# Minibinder design against a bacterial ubiquitin-like domain-containing protein

Target sequence: MGATRLRVLDISGSRATEVEAPDDVAINRVLTVLIERMNLPLNSPDGQLMSYKLHHRRSGRQLLDHQTLADVGVVDGDELRLQPEITAG

Starting binder sequence: SRIRFRQIRAKNGYVLLYPDELPDGKKVATFVFDSDRDRRRLIRFLRRRGISFKVVLRNVIRVDIKDYELVKEFLAQ

This is the structural model for those sequences.
């Protein structure tokens, strides 16, 4: 029973959503839940597919898709910043 | 404003799941699949039972909240 209570900041950093997530789930799966629950766009305005990453504020690390919250050492009260990613080519 | 979800072990991987409420007040259960096999297994089950569902994203299935426990039990087998 390992759940982490954290805050996810939107792209602007001005609004936060409280999230309680299992600490042993891959980050790409956490992102799927966030995309659905926060109604994040799946396409850029010009129609390209968007991906999202999470940035761990305390450590300064970007969370990799295969990592878990436990792998990175995310603890209760930590903040993650949601970052859209556009592939430059 | 709080997002909370759980994990269960299914036959071919893990499934993340959470109850939710749509803007129109409809209560639903959402399932996020690790394995395409488990997703397809659930879809076949739902179709055989005549249970309505919606594919929200390629790996995300939504059902009415009344079917939450039935689906959870099916996936855990």

All structures and binding outcomes described here were predicted by a computational model rather than measured.

## Strands 1 and 2 of the binder

In round 1, I3T ranked lower than the starting design. Neither version could be placed reliably on the target, so there were no contacts to explain the effect of this strand 1 substitution. It was dropped.

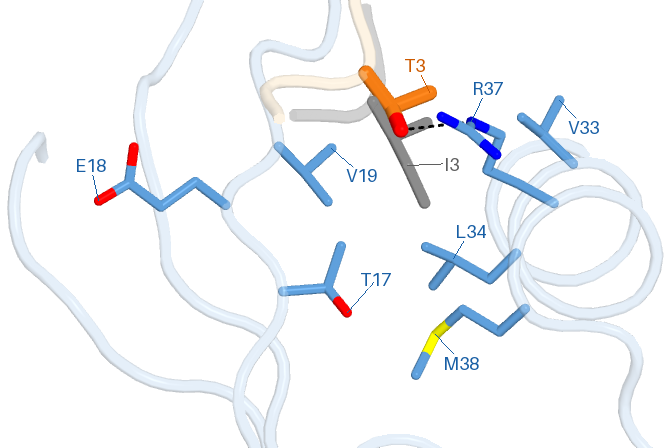
Binder substitution I3T with target T17, E18, V19, V33, L34, R37 and M38, showing the old side chain in gray, the new one in orange and target residues in blue. These views use one predicted model apiece and draw its polar contacts as dashes; only those that persist from model to model count as bonds in the text.

Round 2 tried D20S, and predicted affinity rose sharply. The binder now had a defined position, with S20 on strand 2 resting against R37 of the target's helix. Removing a negative charge near target E36 may have relieved a repulsion. This became the best design so far.

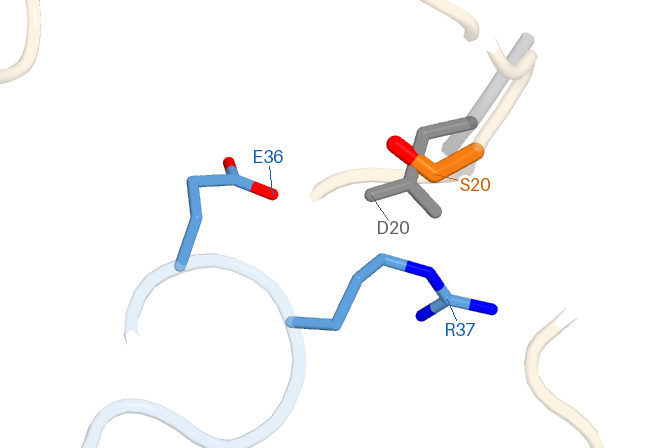
Binder substitution D20S with target E36 and R37.

Round 3 added Y14S+S20R+K27P, which ranked higher and was carried forward. Binder R20 kept the contact with target R37 despite their like charges, and reached target E36 with a salt bridge and a hydrogen bond to its backbone. Binder S14 retained the tyrosine's backbone hydrogen bond to target R29 and added further hydrogen bonding there. On strand 3, position 27 had no lasting contact before or after, while binder T30 came to touch target E36. The arginine plausibly helped, but no substitution was tested separately.

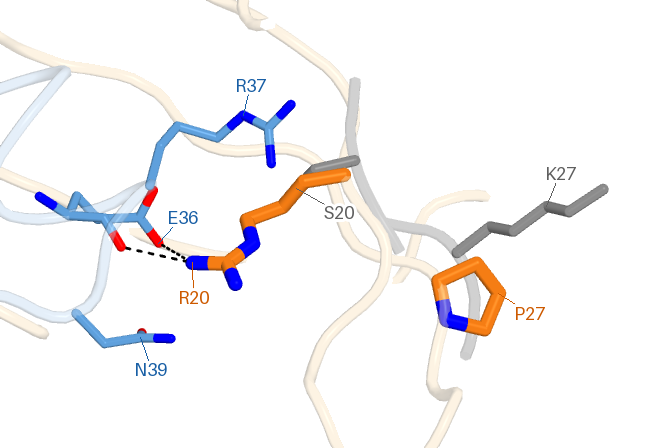
Binder substitutions S20R+K27P with target E36, R37 and N39.

F5M, in round 4, scored below the best design so far and was discarded. Binder F5, on strand 1, had nestled among target A21, P22, V30 and V33. Methionine gained a backbone hydrogen bond with target E20 but lost V30. A rigid ring may fill this nonpolar patch better than a flexible chain.

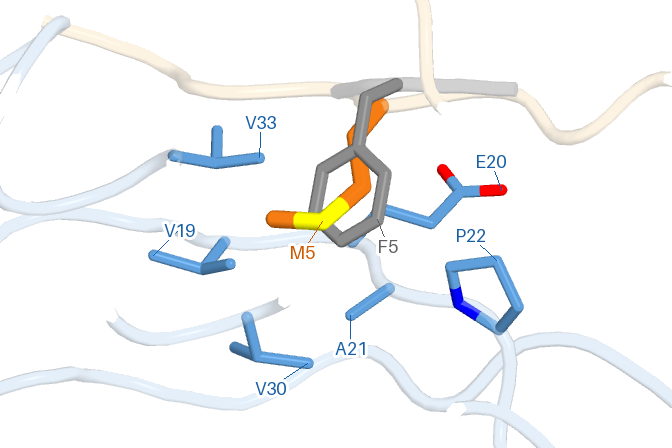
Binder substitution F5M with target V19, E20, A21, P22, V30 and V33.

With I3T+Y18F in round 5, predicted affinity fell steeply. Binder I3 had lain against target T17, V19, R37 and M38. Threonine kept the backbone pairing with target E18 and E20, but otherwise met only R37, to which it hydrogen bonded. On strand 2, binder F18 still covered target V33, E36 and R37, but lacked the hydroxyl that had bonded to E36. Binder R2 also lost its backbone hydrogen bond to target R37, while binder R20 gained a hydrogen bond to target N39. Polarity at position 3, the missing hydroxyl or both could have been responsible, and neither substitution was kept.

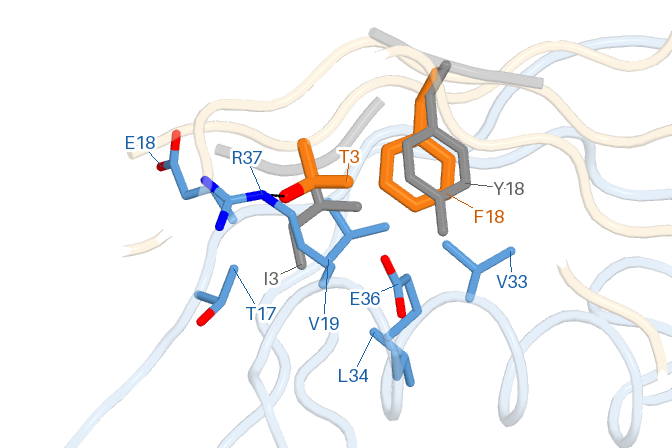
Binder substitutions I3T+Y18F with target T17, E18, V19, V33, L34, E36 and R37.

## The N-terminus and strand 1

Round 6 introduced S1L+P23V, which ranked far lower and was rejected. Both positions lay in loops: binder S1 had paired its backbone with target E18, and binder P23 had only grazed target N39. The variant had no dependable placement, so the cause remained unclear.

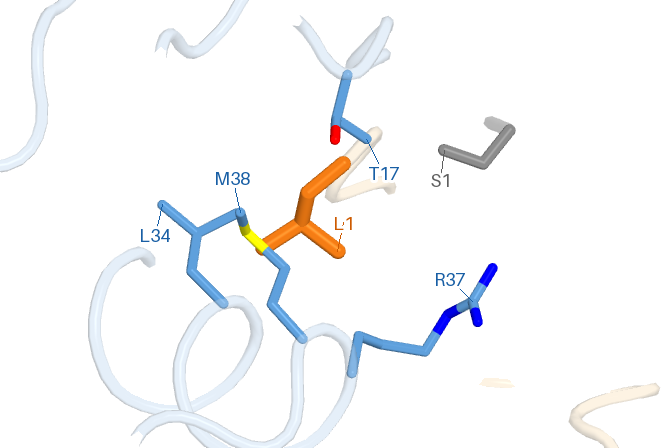
Binder substitution S1L, with the variant laid onto the earlier design's pose, beside target T17, L34, R37 and M38.

In round 7, I3V+Q7K raised predicted affinity and became the best design so far. Binder Q7 had hydrogen bonded to D24 in a target loop, whereas lysine formed a salt bridge with it and leaned on neighboring V25. Binder V3 preserved the backbone pairing and the contact with target R37, but gave up T17, V19 and M38. Hydrogen bonds also appeared from binder R20 to target N39 and from binder T30 to target E36. The new charge pair seemed the likelier source of the gain, though this round did not isolate it.

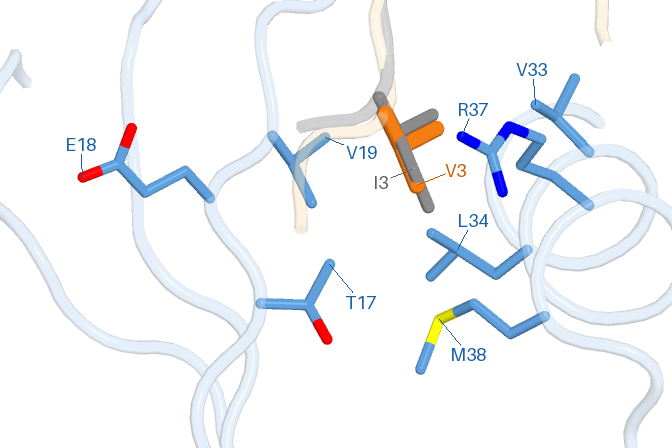
Binder substitution I3V with target T17, E18, V19, V33, L34, R37 and M38.

Round 8 tested F5M on this new background, where it ranked lower. Methionine matched all of the phenylalanine's contacts, so losing target V30 could not be the general explanation. Binder T30 lost its hydrogen bond to target E36, while binder R2 and K7 gained contact with target E18 and P22, respectively. F5 stayed, perhaps offering a closer fit than the contacts revealed.

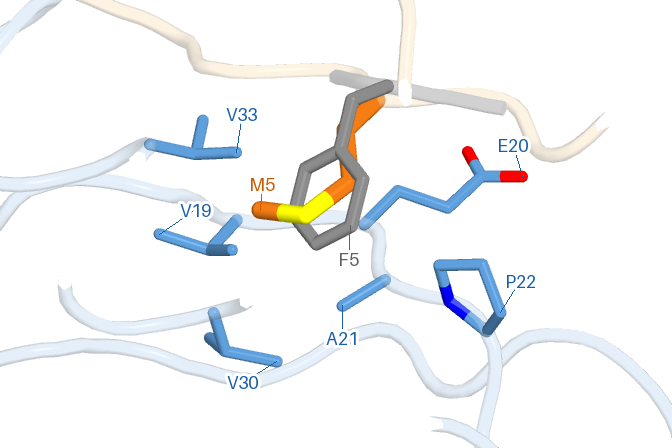
Binder substitution F5M among target V19, E20, A21, P22, V30 and V33.

## Across the binder's sheet

V3A+Y18G+D34L, in round 9, scored far below the best design so far. None of the new residues held a stable contact, and the binder shifted on the target. Position 3 lost its strand pairing, position 18 its hold on the target's helix, and loop position 34 its salt bridge to target R29. Binder S14 also let go of target R29, and binder L16 of target V33. Removing so much side-chain surface along with a charge pair probably undermined the arrangement, and the set was dropped.

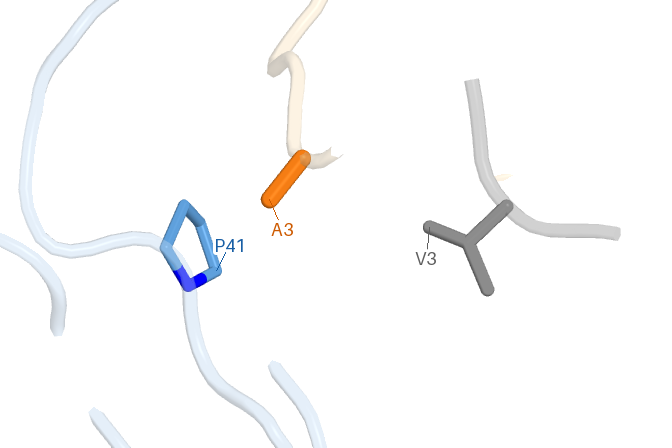
Binder substitution V3A, with the old binder laid onto the new pose, beside target P41.

Round 10 made R2K+K7E, and predicted affinity fell. Binder K2 kept the backbone hydrogen bond to target R37 and also touched target E18. Binder E7 still met target V25, but put a negative charge beside target D24 in place of the salt bridge. Binder T30 lost its hydrogen bond to target E36 as well. The charge reversal was the more likely cause, and neither substitution was retained.

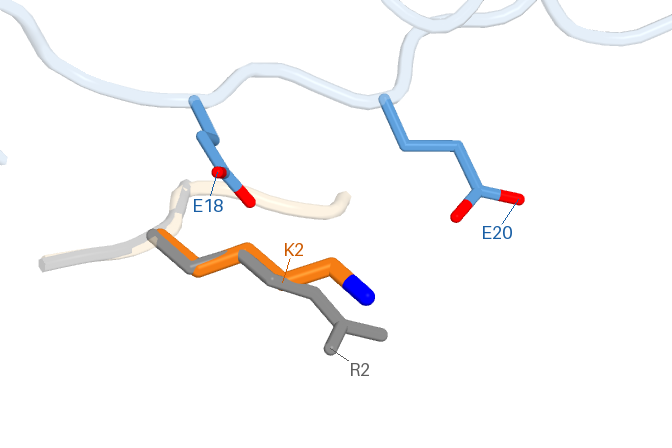
Binder substitution R2K with target E18 and E20.

In round 11, V3I+P19L+T30V ranked about level with the best design so far, which stayed in place. Isoleucine regained target T17, V19 and M38, and binder R2 formed a salt bridge with target E18. However, binder V30 touched target E36 without hydrogen bonding, and binder L16 lost target V33. Position 19 had no persistent contact with either side chain. The gains and losses may have canceled, or each may have mattered little.

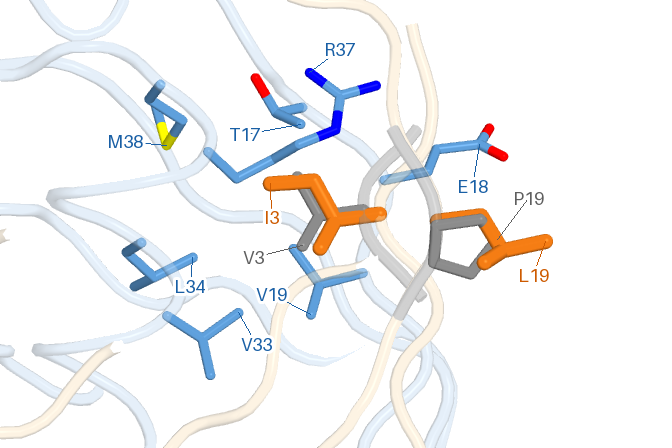
Binder substitutions V3I+P19L with target T17, E18, V19, V33, L34, R37 and M38.

## Around target E36 and R37

Y18E+T30K ranked far lower in round 12 and was set aside. Binder Y18 and T30 had both touched and hydrogen bonded to target E36, and the variant could not be positioned with confidence. Glutamate removed an aromatic surface and brought negative charge toward E36, a plausible liability, although the lysine's part was unknown.

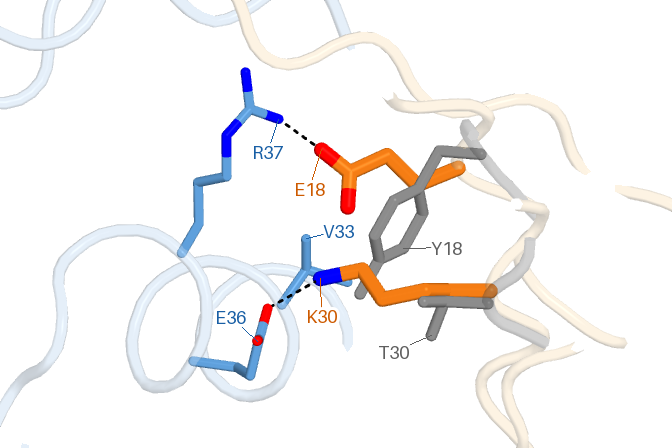
Binder substitutions Y18E+T30K with target V33, E36 and R37.

Round 13 tried R20D+T30Y, with a large fall in predicted affinity. Again no reliable complex emerged, and both substitutions were dropped. Aspartate could not replace the arginine's salt bridge to target E36 and might have repelled it, while tyrosine may have crowded the space where binder T30 had met the same glutamate.

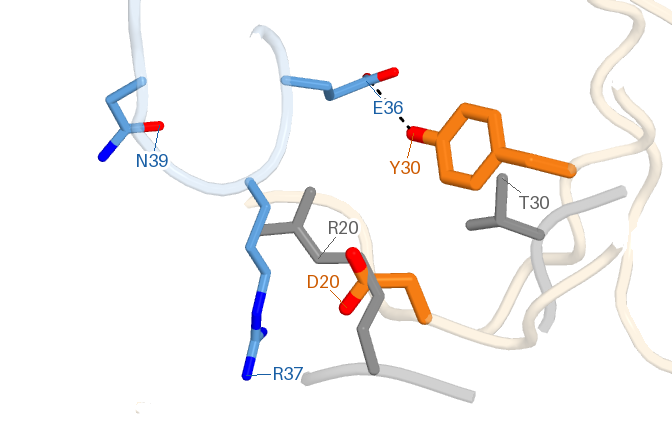
Binder substitutions R20D+T30Y with target E36, R37 and N39.

In round 14, V3I+K7Q+R20D restored the starting residues at those positions and scored far below the best design so far. Binder D20 formed a salt bridge with target R37, but sat near the like charge of E36 and lost the arginine's bonds to E36 and N39. Binder Q7 offered target D24 a hydrogen bond instead of a salt bridge, and binder I3 added target T17. Binder R2, L16 and Y18 each lost some contact too. Together with round 2, this suggested that aspartate suited position 20 poorly even when paired with R37. The variant was rejected.

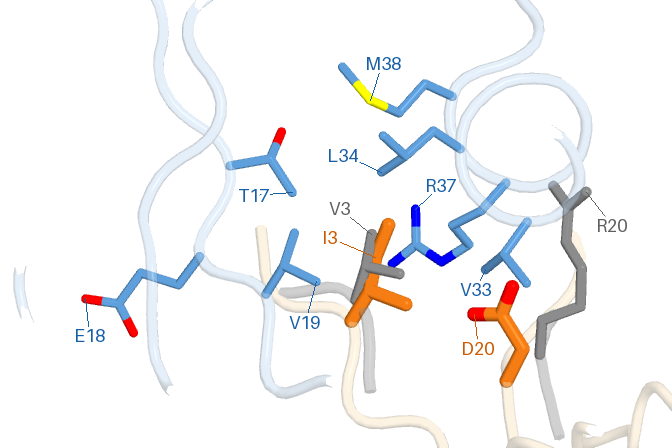
Binder substitutions V3I+R20D with target T17, E18, V19, V33, L34, R37 and M38.

## The target's strand, helix and adjoining loops

R2I+F5M lowered predicted affinity in round 15 and was not adopted. Binder I2 touched target E18 but lost the backbone hydrogen bond to target R37, while binder M5 kept the phenylalanine's partners. Binder S1 and T30 lost their hydrogen bonds to target E18 and E36. New contacts from binder V3 to target V19 and from binder V32 to target V33 apparently did not compensate. Since F5M had already ranked lower alone, the effect of R2I was uncertain.

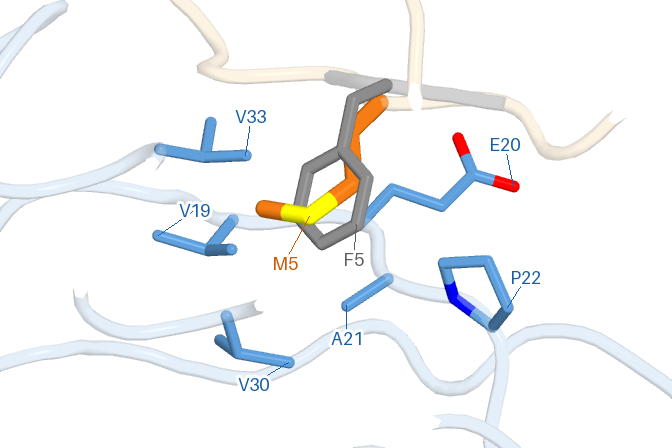
Binder substitution F5M beside target V19, E20, A21, P22, V30 and V33.

Round 16 combined Y18E+R20H+V32D, which ranked far lower and was discarded. Binder E18 formed a salt bridge with target R37. Binder D32, on strand 3, formed another with target R29 and moved from target T32 to V33. But positions 18 and 20 now touched only R37, binder T30 lost its hydrogen bond to target E36, and nonpolar contacts rearranged, with binder F5 trading target P22 for L34. The new salt bridges seemingly could not replace the tyrosine's surface and the bonds around E36.

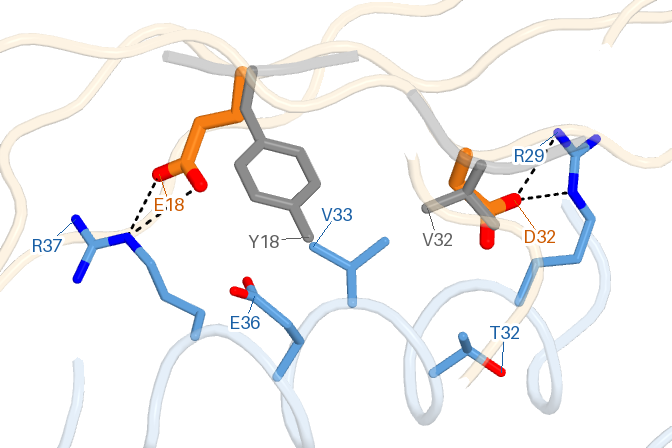
Binder substitutions V32D+Y18E with target R29, T32, V33, E36 and R37.

R4K, in round 17, left predicted affinity essentially unchanged. Both long, positive side chains lay against target E20 from strand 1 and appeared interchangeable. Binder R4 was retained.

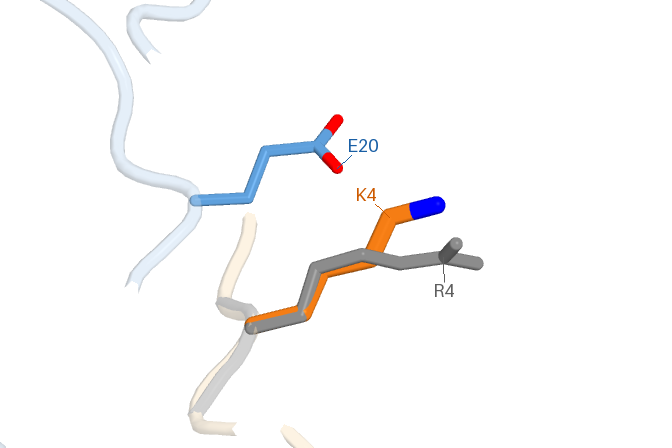
Binder substitution R4K with target E20.

In round 18, D34T+L57Y scored below the best design so far. Binder L57, on strand 4, had only brushed target T32, I35, E36 and L42, whereas tyrosine settled against I35 and L42. Binder R2 also gained a salt bridge with target E18. Binder T34 still touched target R29 but could not pair with its charge, a loss that may have outweighed those additions. Neither substitution was kept.

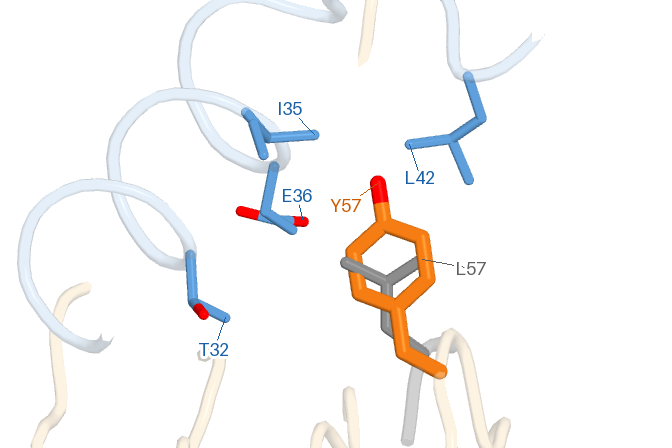
Binder substitution L57Y with target T32, I35, E36 and L42.

Round 19 tested K7N, which ranked lower and was dropped. Asparagine touched target P22 and V25 but had no salt bridge with D24, and the bridge between binder D34 and target R29 also disappeared. This lone substitution supported lysine at position 7, probably for its charge and reach.

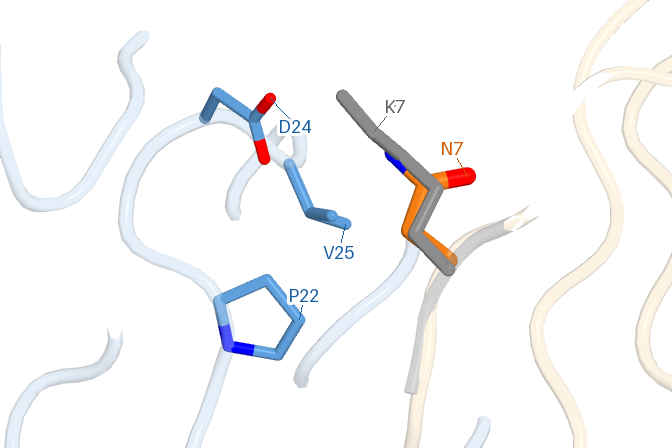
Binder substitution K7N with target P22, D24 and V25.

## The whole interface

The best design overall came from round 7 and carried I3V+Q7K+Y14S+D20R+K27P relative to the start. It ranked far higher than the starting design, with a confidently predicted interface.

Final binder sequence: SRVRFRKIRAKNGSVLLYPRELPDGKPVATFVFDSDRDRRRLIRFLRRRGISFKVVLRNVIRVDIKDYELVKEFLAQ

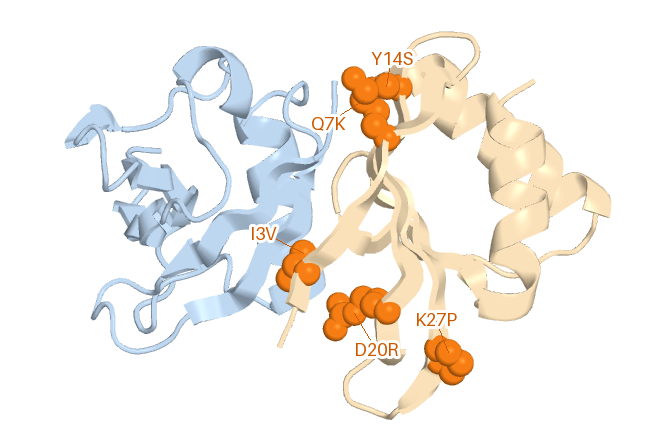
The whole final complex, with the target in pale blue, the binder in pale orange and side chains that differ from the start as orange spheres.

The predictions favored a binder whose first strand paired with the target's backbone at E18 and E20. Along that strand, they favored valine or isoleucine at position 3, phenylalanine at 5 for the nonpolar patch around target A21 and V33, and lysine at 7 opposite target D24. Position 4 accepted arginine or lysine.

Against the target's helix, the preferred arrangement had binder Y18 covering target V33 and bonding to E36, with binder R20 supplying a positive partner for the same glutamate. Binder L16 added nonpolar contact, T30 and R62 also engaged target E36, and the binder's small polar S14 and acidic D34 met target R29. The individual contributions of these residues were not isolated.

The predictions disfavored aspartate at binder position 20, methionine at 5, threonine at 3 and asparagine at 7. Combinations that put glutamate at 7 or 18, otherwise replaced Y18 or D34, or introduced S1L+P23V also ranked lower. New contacts elsewhere did not make up for losing the charge pairs with target D24, R29 or E36.